# A nanobody on the strand face of a lipoate–protein ligase

The surface covered here is mostly the exposed face of β-strands, with a few loop residues at its edges. Lysines and serines make up one part of it, and a greasy patch beside an arginine makes up another. It belongs to lipoate–protein ligase from a Thorarchaeota archaeon, and the chain shown may be one domain of that enzyme. The binder is a nanobody, a single antibody domain that reaches its target mainly through three loops, CDR1, CDR2 and CDR3. Everything said below about structure or binding is inferred by computation, not observed in an experiment.

Target sequence: MRHNAVEFPEVGIVHKSSYKVPGGKLIKVSLEVEDRQISRILITGDFFIHPESTLPEIEENLIGCTLDKDEITEVIQSSLDARNAYPVGFTASDMAHAILKAFD
Starting binder sequence: QVQLQESGGGLEQPGGSLRLSCATSGVTSDIWESGWYRQAPGKQRELVATFFEDGVKNYADFVEGRFTISRDNAKNTVYLQMNGLRPEDTAVYYCHAELFGEGSLRGEHYWGQGTQVTVSS

Backbone model:
Amino acid sequence: MRHNAVEFPEVGIVHKSSYKVPGGKLIKVSLEVEDRQISRILITGDFFIHPESTLPEIEENLIGCTLDKDEITEVIQSSLDARNAYPVGFTASDMAHAILKAFD
Amino acid sequence: QVQLQESGGGLEQPGGSLRLSCATSGVTSDIWESGWYRQAPGKQRELVATFFEDGVKNYADFVEGRFTISRDNAKNTVYLQMNGLRPEDTAVYYCHAELFGEGSLRGEHYWGQGTQVTVSS
């Protein structure tokens, strides 16, 4: 534990993407990565998820994921399944693609 | 500080064309997203078209290929070419921009004052 030091907020590079799902909706992603793992993420767009609380849960569950398409897709799908969620305009794979597109 | 100024609105006949312009000034960081929204009387503001820094474009379904968004980076200006105008396109059109501060996951959103587009019935 640090003593007598002023702690500054860690400011990292924010990676961003936009992805228009073919036949679907726009997904916007902004995220940070630390030690090859997602450390912060925000997902927005003109898609819908019912119930709406599923999206913050997806964001939370993605913290700690590596930048692996299958791992990210599985976390998103599991979060949707846990809520019996109804996504409109995208699949879990589409959202994972949008996330990884931030690194192209 | 950041200011968006629309121009190019006006009165048109069905089937006609208009070109909207949005000049952006006071920008100190890159513009991530630029676009156009519209609001008709008694309706909610709705997306028309957006243009992203990476070249991605997104159009509302009602555009049906009639409108084209473009950007002139040298002039910090975004355009909306509106062809095949219909009476239901009558609305105030607002320019919008999203900019990200350093290290921010959330963008800051800026809006113009709006320009009226009227298509006679």
């Amino acid at each position: 534990m640090r003593h007598n030091a002023v702690e500054f907020p860690e400011v990292g590079i924010v990676h961003k993407s936009s992805y228009k799902v073919p036949g679907g909706k726009l997904i916007k992603v902004s995220l940070e990565v630390e030690d090859r793992q997602i450390s912060r993420i925000l997902i927005t767009g003109d898609f819908f998820i019912h119930p709406e609380s599923t999206l913050p849960e997806i964001e939370e569950n993605l913290i700690g994921c590596t930048l692996d398409k299958d791992e990210i897709t599985e976390v998103i799908q599991s979060s949707l399944d846990a809520r019996n969620a109804y996504p409109v305009g995208f699949t879990a794979s589409d959202m994972a693609h949008a996330i990884l597109k931030a690194f192209d | 500080q950041v200011q968006l100024q629309e121009s190019g609105g006006g009165l048109e006949q069905p089937g006609g064309s208009l070109r909207l312009s949005c000049a952006t000034s006071g920008v100190t960081s890159d513009i991530w997203e630029s676009g156009w929204y519209r609001q008709a009387p008694g309706k909610q503001r709705e997306l028309v078209a957006t243009f992203f820094e990476d070249g991605v474009k997104n159009y509302a379904d009602f555009v049906e290929g009639r409108f084209t968004i473009s950007r002139d980076n040298a002039k910090n200006t975004v355009y909306l070419q509106m062809n095949g105008l219909r009476p239901e396109d009558t609305a105030v059109y607002y320019c919008h921009a999203e900019l990200f501060g350093e290290g921010s996951l959330r963008g800051e959103h800026y809006w113009g004052q709006g320009t009226q587009v009227t298509v006679s019935s």

Residues are numbered sequentially along each chain, not by an antibody scheme. In the starting model, Glu33 (CDR1) and Glu98 (CDR3) of the binder form salt bridges with target Lys28, and binder Asp54 (CDR2) forms one with target Lys101. Binder Leu105 (CDR3) sits on the greasy patch around target Leu31 and Ile41. Each variant below is compared with the working design, meaning the best design so far, which at first is the starting binder.

1. Binder Glu33 forms a salt bridge with target Lys28, while binder Asn58 in CDR2 hydrogen-bonds to target Lys20 and Asp46 and packs on Leu26. What does E33D + N58Y do? The variant is predicted to bind much worse, so the working design stays as it is. Asp33 keeps the salt bridge, and Tyr58 rests on Lys20 and Leu26 without the hydrogen bonds. The salt bridge from binder Asp54 to target Lys101 also disappears. Losing Asn58's polar contacts is a likely cause, though the edits are not separated.

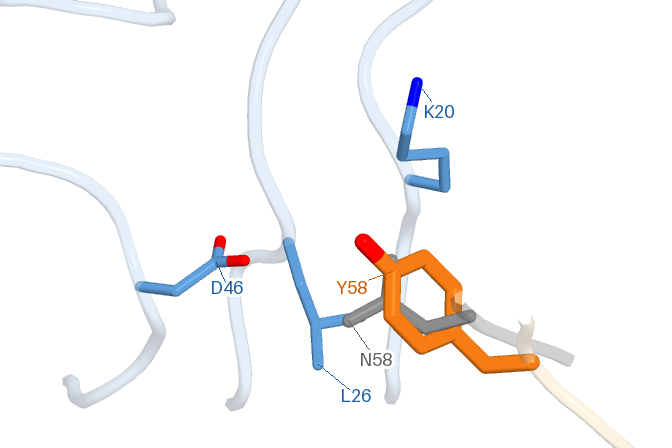
Close-up of N58Y, with the old side chain in gray, the new one in orange and target residues Lys20, Leu26 and Asp46 in blue. Throughout, dashed lines are the polar contacts of just the one model drawn; the text goes by what most predictions agree on, which may be fewer bonds.

2. Binder Leu99, in CDR3, has no steady contact with the target. Does its shape matter, as tested by L99I? The edit is predicted to be neutral, and the working design is unchanged. Ile99 makes no steady contact either, which fits a swap between two greasy side chains of similar size.

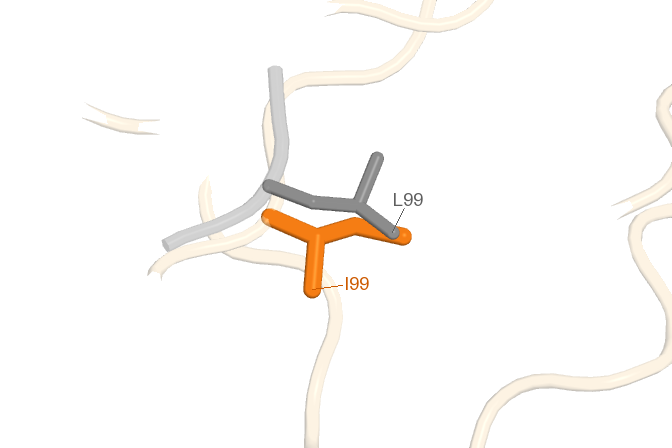
Close-up of L99I, where no target residue is close enough to be drawn.

3. Binder Trp32, in CDR1, lies against target Lys16 and Ser17, and Asn58 still holds Lys20, Asp46 and Leu26. How does W32M + N58T fare? It is a far poorer predicted binder, and neither edit is kept. The model finds no dependable placement for Met32 or Thr58, so contacts cannot explain the result. Both new side chains are smaller than the old ones, which may leave the loops less well anchored.

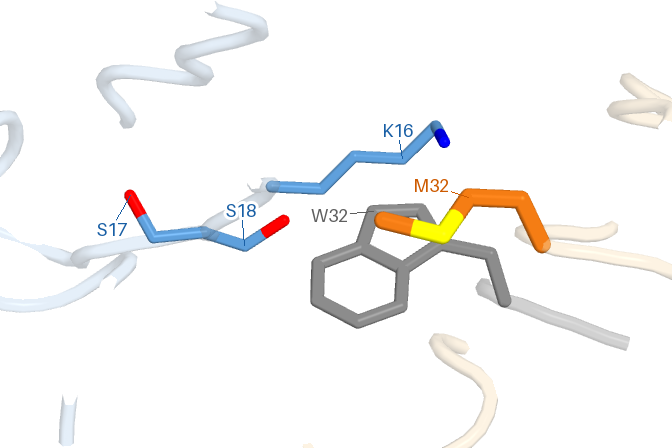
Close-up of W32M, with target residues Lys16, Ser17 and Ser18.

4. Asn58 is edited again, this time together with binder Phe100 of CDR3, which packs on target Lys16. Can leucine serve at both places, as N58L + F100L? The pair is predicted to be damaging, and the working design stands. Leu58 touches only Lys20, while Leu100 packs on Val14 and Lys16. Binder Asp30 even gains a salt bridge with Lys16. Leucine cannot replace Asn58's side-chain hydrogen bonds, which may outweigh these gains, but the share of each edit is unknown.

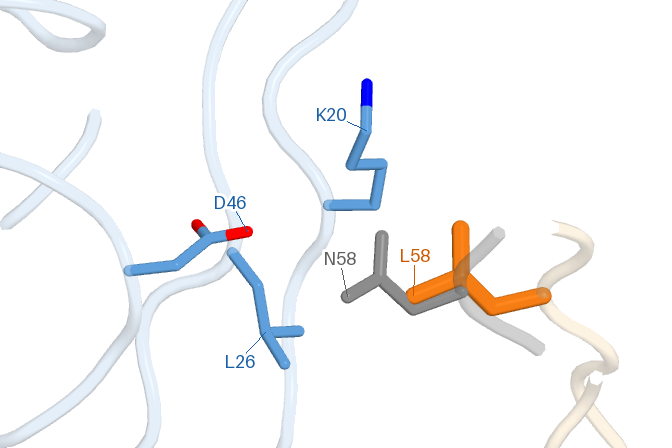
Close-up of N58L, with target residues Lys20, Leu26 and Asp46.

5. Binder Glu53, in CDR2, makes no steady contact with the target. What follows from shortening it while keeping its charge, as E53D? The variant is a better predicted binder, and E53D enters the working design. Asp53 makes no steady contact itself. Elsewhere, binder Trp32 now also packs on target Lys28, binder Asp61 forms a salt bridge with Lys25, and Phe100 reaches Ser30. How the edit might bring these about is not clear from the contacts.

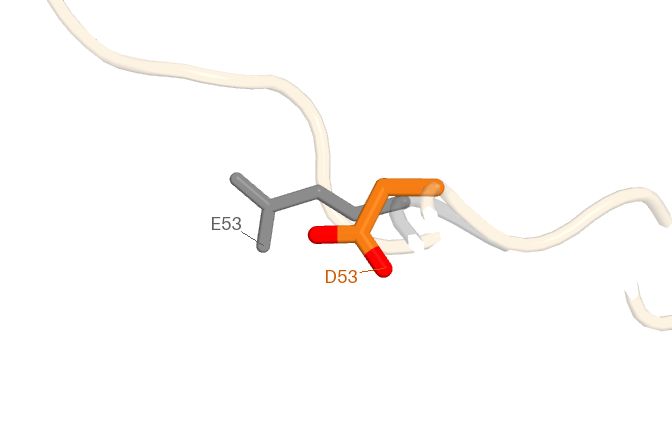
Close-up of E53D, where no target residue is close enough to be drawn.

6. Binder Phe52, in CDR2, packs on target Ser18, Leu26 and Lys28, and Leu99 still touches nothing steadily. What if the large aromatic ring gives way to a small polar group, in F52T + L99I? The pair is predicted to be beneficial, and both edits join the working design. Thr52 hydrogen-bonds to Ser18 and packs on it, and binder Asp54 gains hydrogen bonds to the same serine. The Trp32 contact with Lys28 and the Asp61 salt bridge with Lys25 are lost. As L99I alone was neutral in the starting design, F52T is the likelier source of the gain, perhaps because a polar side chain suits Ser18.

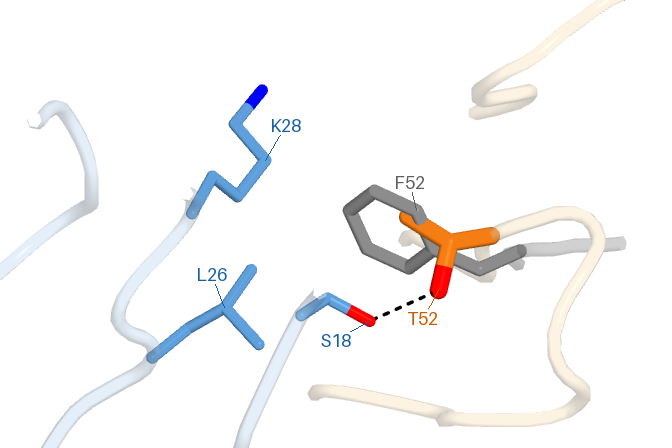
Close-up of F52T, with target residues Ser18, Leu26 and Lys28.

7. Asn58 hydrogen-bonds to target Lys20 and Asp46 and packs on Lys20 and Leu26, while Phe100 packs on Lys16 and Ser30. Would a negative charge near the lysine and a larger aromatic help, as N58D + F100W? This variant is predicted to bind much worse, and the working design is kept. Asp58 does form a salt bridge with Lys20, but it also sits close to Asp46, and Trp100 keeps only Lys16. Hydrogen bonds from Thr52 and Asp54 to Ser18 vanish too. Repulsion between the two acids is a plausible contributor, though the edits came together.

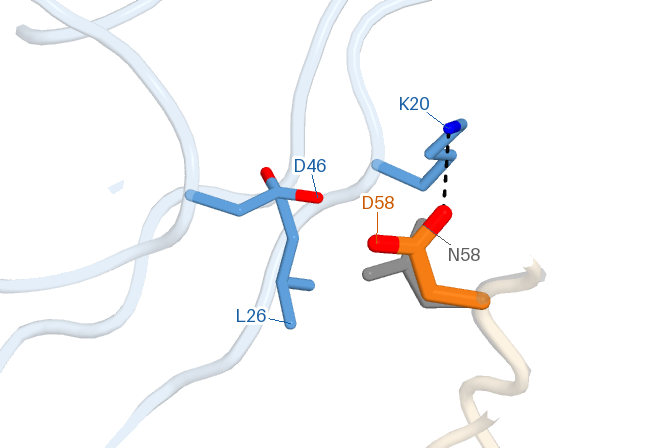
Close-up of N58D, with target residues Lys20, Leu26 and Asp46.

8. Two CDR3 residues change next. Binder Glu102 packs on target Val11, and Leu105 packs on Ser30, Leu31, Arg40, Ile41 and Leu42 while its backbone hydrogen-bonds to Ser30. What becomes of E102D + L105T? The outcome is a far poorer predicted binder, so neither edit is carried forward. The whole pose shifts: Asp102 has no steady contact, and Thr105 touches only Arg40. Threonine is smaller and more polar than leucine, which probably suits the greasy patch less well, although E102D could share the blame.

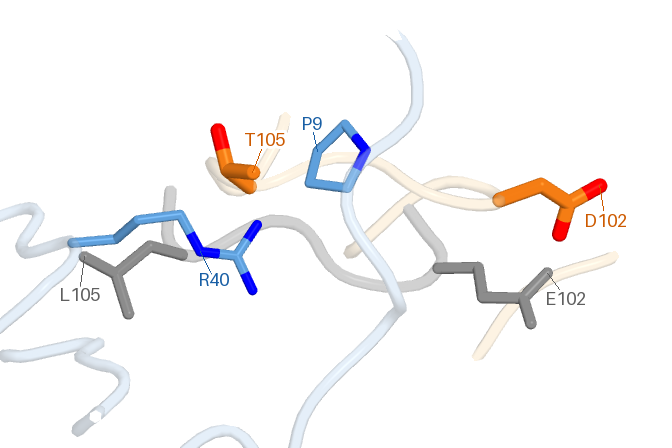
Close-up of L105T and E102D, with the old binder laid onto the new pose and target residues Pro9 and Arg40.

9. Binder Lys57, in CDR2, has no steady contact, whereas Glu98 of CDR3 forms a salt bridge with target Lys28. What is the effect of K57F + E98Y? The pair is predicted to be strongly deleterious, and the working design does not change. Neither Phe57 nor Tyr98 makes a steady contact. The likely reason is that tyrosine lacks the negative charge that paired with Lys28, but K57F is not ruled out.

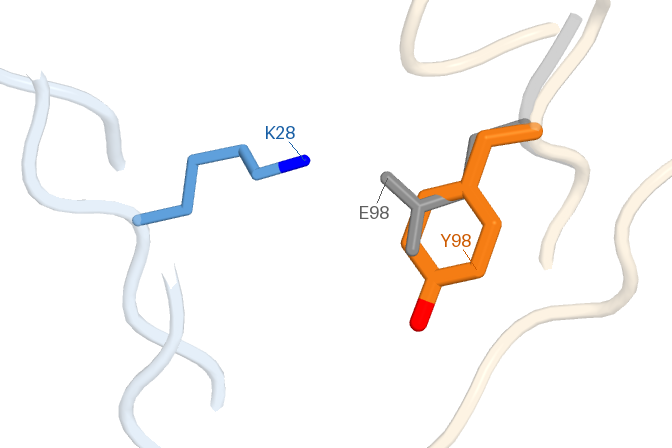
Close-up of E98Y, with target residue Lys28.

10. Binder Asp30, in CDR1, has no steady contact in the working design. Does lengthening the acid, as D30E, make a difference? It is predicted to be tolerated, with no real change in binding, and it is not adopted. Glu30 finds no steady partner either, and the only listed loss is packing of binder Val56 on target Ser18. An edit that keeps the charge and touches nothing would be expected to matter little.

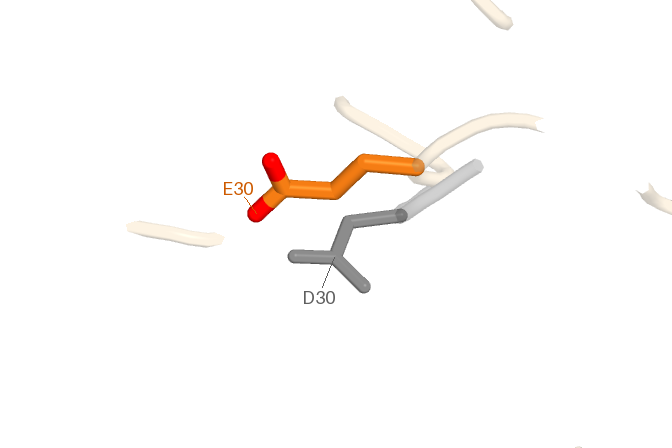
Close-up of D30E, where no target residue is close enough to be drawn.

11. Binder Thr52 hydrogen-bonds to target Ser18 and packs on it, and Phe100 packs on Lys16 and Ser30. Are a longer polar side chain and a tyrosine acceptable, as T52Q + F100Y? The variant is predicted to bind about equally well, so the working design remains. Gln52 hydrogen-bonds to the backbone of Ser18, and Tyr100 still packs on Lys16 but not Ser30. Around them, Glu33 and Asn58 gain hydrogen bonds to Ser18 while Asp54 loses its own. Both swaps preserve the general character of the side chain, polar at 52 and aromatic at 100, which may be why little changes.

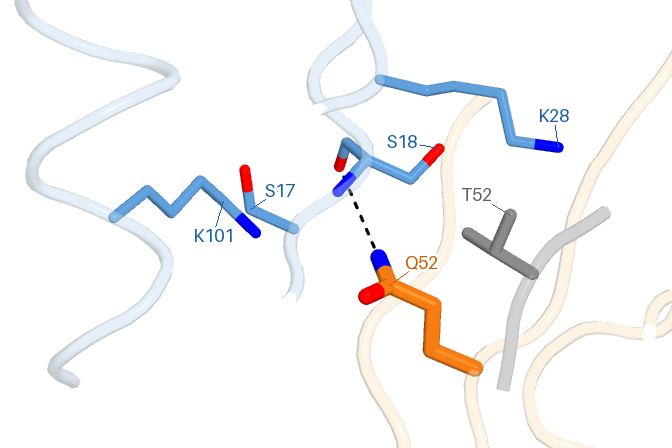
Close-up of T52Q, with target residues Ser17, Ser18, Lys28 and Lys101.

12. Asn58, with its hydrogen bonds to target Lys20 and Asp46, is paired with Glu102, which packs on Val11. How does N58D + E102I compare? It is a poorer predicted binder, and the working design stands. Asp58 again gains a salt bridge with Lys20 and again lies near Asp46, while Ile102 only grazes Val11. The like charges offer a reasonable explanation, but the pair does not isolate it.

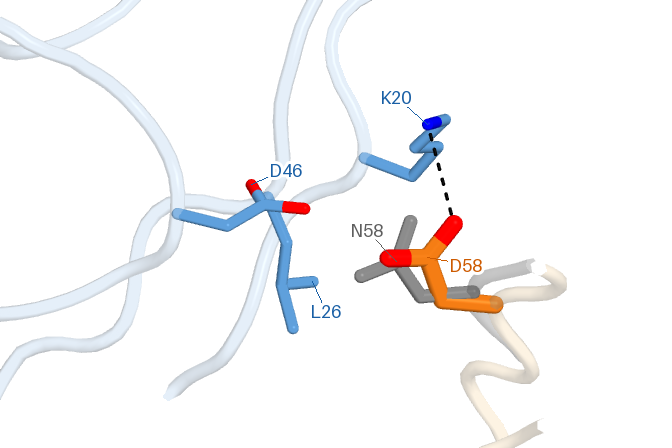
Close-up of N58D, with target residues Lys20, Leu26 and Asp46.

13. Glu102 packs on target Val11 at the edge of the interface. Is that contact needed, as E102P asks? The edit is predicted to be neutral and is not taken up. Pro102 has no steady contact, so the touch on Val11 appears dispensable.

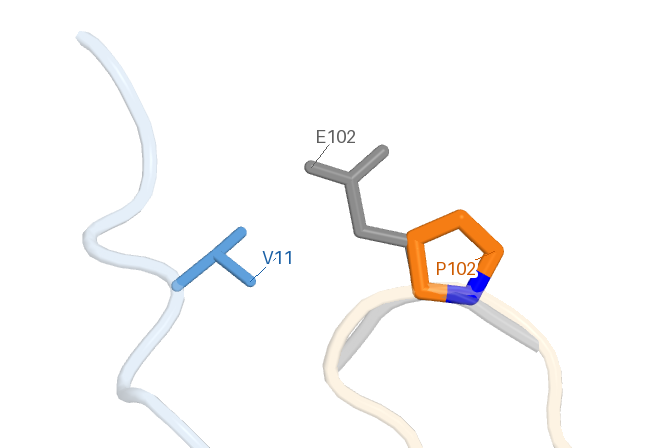
Close-up of E102P, with target residue Val11.

14. Binder Ser29, in CDR1, makes no steady contact. Can a large aromatic find something to hold there, as S29F? Predicted binding stays level, and the working design is unchanged. Phe29 also lacks a steady contact, so its added size seems to gain nothing from the target.

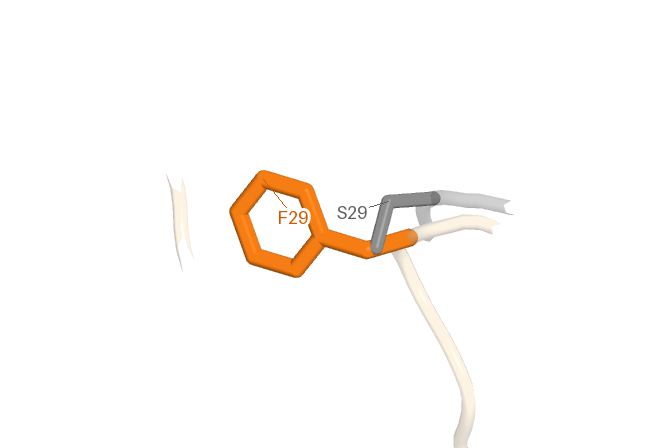
Close-up of S29F, where no target residue is close enough to be drawn.

15. Binder Gly101, in CDR3, has no steady contact, and Leu105 covers target Ser30, Leu31, Arg40, Ile41 and Leu42, with its backbone hydrogen-bonded to Ser30. What does G101A + L105I bring? The pair is predicted to be advantageous, and both edits enter the working design. Ala101 makes no steady contact. Ile105 keeps the backbone hydrogen bond and packs on Leu31, Arg40 and Ile41. Isoleucine is as greasy as leucine, which fits its acceptance here, but the contacts do not show where the improvement comes from or which edit supplies it.

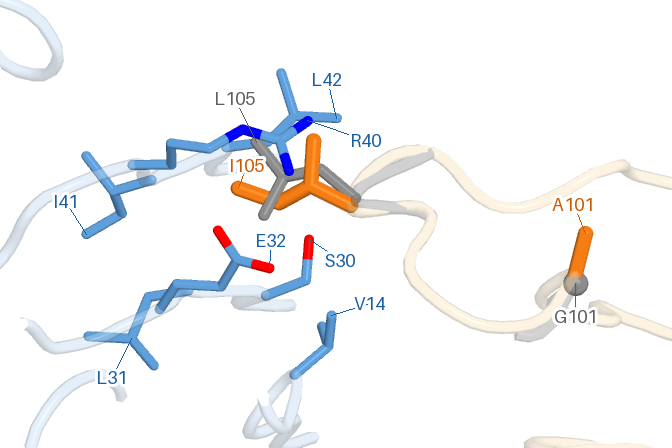
Close-up of L105I and G101A, with target residues Val14, Ser30, Leu31, Glu32, Arg40, Ile41 and Leu42.

16. Next to that patch, binder Arg106 of CDR3 packs on target Leu42. Could a shorter polar residue do its job, as R106N? The edit is predicted to be severely damaging, and Arg106 stays. The binder adopts a different pose, in which Asn106 hydrogen-bonds to the backbone of Ser18 through both its side chain and its own backbone. Asparagine is probably too short to replace arginine's packing on Leu42.

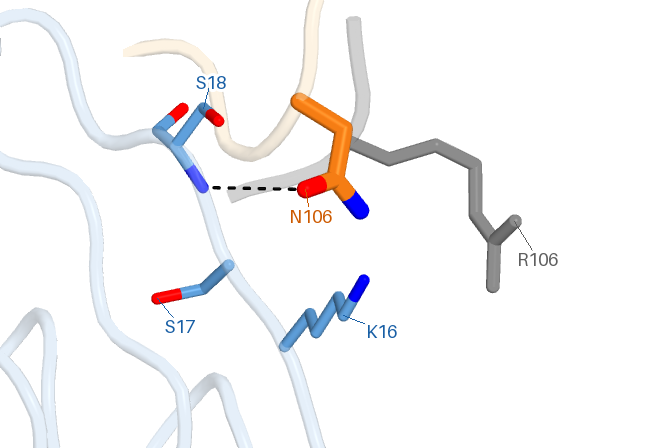
Close-up of R106N, with the old binder laid onto the new pose and target residues Lys16, Ser17 and Ser18.

17. In the current working design, the side chain of Asn58 hydrogen-bonds to Ser18 and to the backbone of Ser18 and Lys20, and it packs on Lys20 and Leu26. What does N58D do by itself? The variant is predicted to bind worse, and Asn58 is retained. Asp58 packs on Lys20 and forms a salt bridge with it, but the hydrogen bonds are gone and Asp46 is close by. One new attraction seems not to repay the lost hydrogen bonds and the nearby like charge.

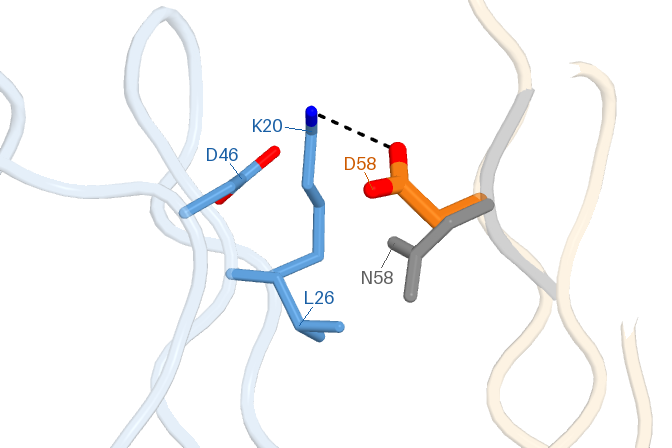
Close-up of N58D, with the old binder laid onto the new pose and target residues Lys20, Leu26 and Asp46.

18. Binder Gly103, in CDR3, lies at the fringe of contact with target Val11, Val14, Glu32 and Arg40, and Arg106 packs on Leu42. What is the result of G103D + R106N? It is a much poorer predicted binder, and the working design is kept. The model gives no trustworthy position for either new residue, so no contact-based account is possible. Loss of the long arginine side chain is again a likely factor, while the effect of G103D stays unknown.

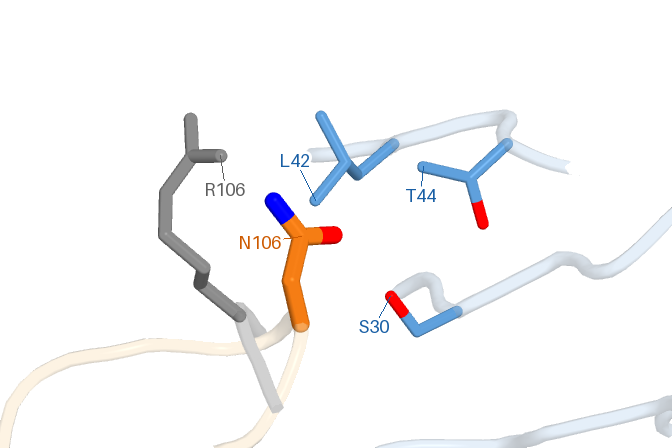
Close-up of R106N, with the variant laid onto the earlier design's pose and target residues Ser30, Leu42 and Thr44.

The best design overall is therefore the variant from paragraph 15, which carries F52T + E53D + L99I + G101A + L105I. It is predicted to bind far better than the starting binder.

Final binder sequence: QVQLQESGGGLEQPGGSLRLSCATSGVTSDIWESGWYRQAPGKQRELVATFTDDGVKNYADFVEGRFTISRDNAKNTVYLQMNGLRPEDTAVYYCHAEIFAEGSIRGEHYWGQGTQVTVSS

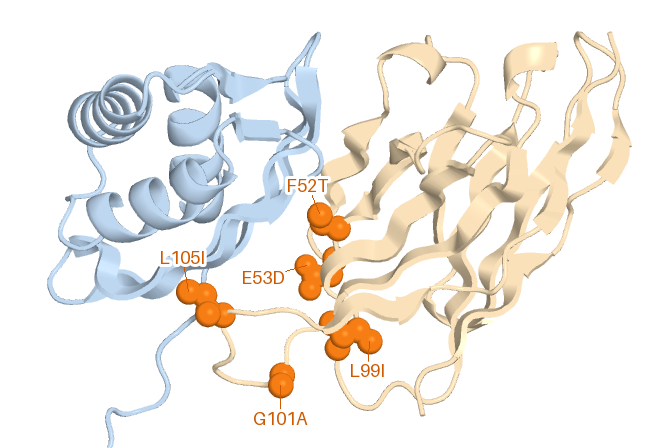
The whole final complex, with the target in pale blue, the binder in pale orange and the side chains that differ from the start as orange spheres.

What does this target want from a binder? The predictions favor acids facing Lys28: Glu33 and Glu98 both pair with it in the final model, and the variant that removes the charge at 98 does much worse, though alongside a second edit. Position 58 favors asparagine, a compact polar residue that can hydrogen-bond around Ser18 and Lys20. Tyrosine, threonine, leucine and aspartate all appear in poorer variants there, but only aspartate is tested alone. An acid at 58 is best avoided, since Asp46 is near.

Position 105 favors a greasy side chain, leucine or isoleucine, over the Leu31 and Ile41 patch, and threonine there belongs to a failing pair. Position 106 favors a long arginine against Leu42, and asparagine fares badly both alone and in a pair. At 52, a small or medium polar residue near Ser18 looks suitable. At 100, an aromatic seems sensible, since tyrosine is tolerated, but the leucine and tryptophan results are tangled with edits at 58. Trp32 is worth keeping, on similarly mixed evidence.

Positions 29, 30, 99 and 102 accept at least some changes with little predicted effect. Aspartate at 53 is favored without touching the target, a reminder that contacts alone do not explain every gain.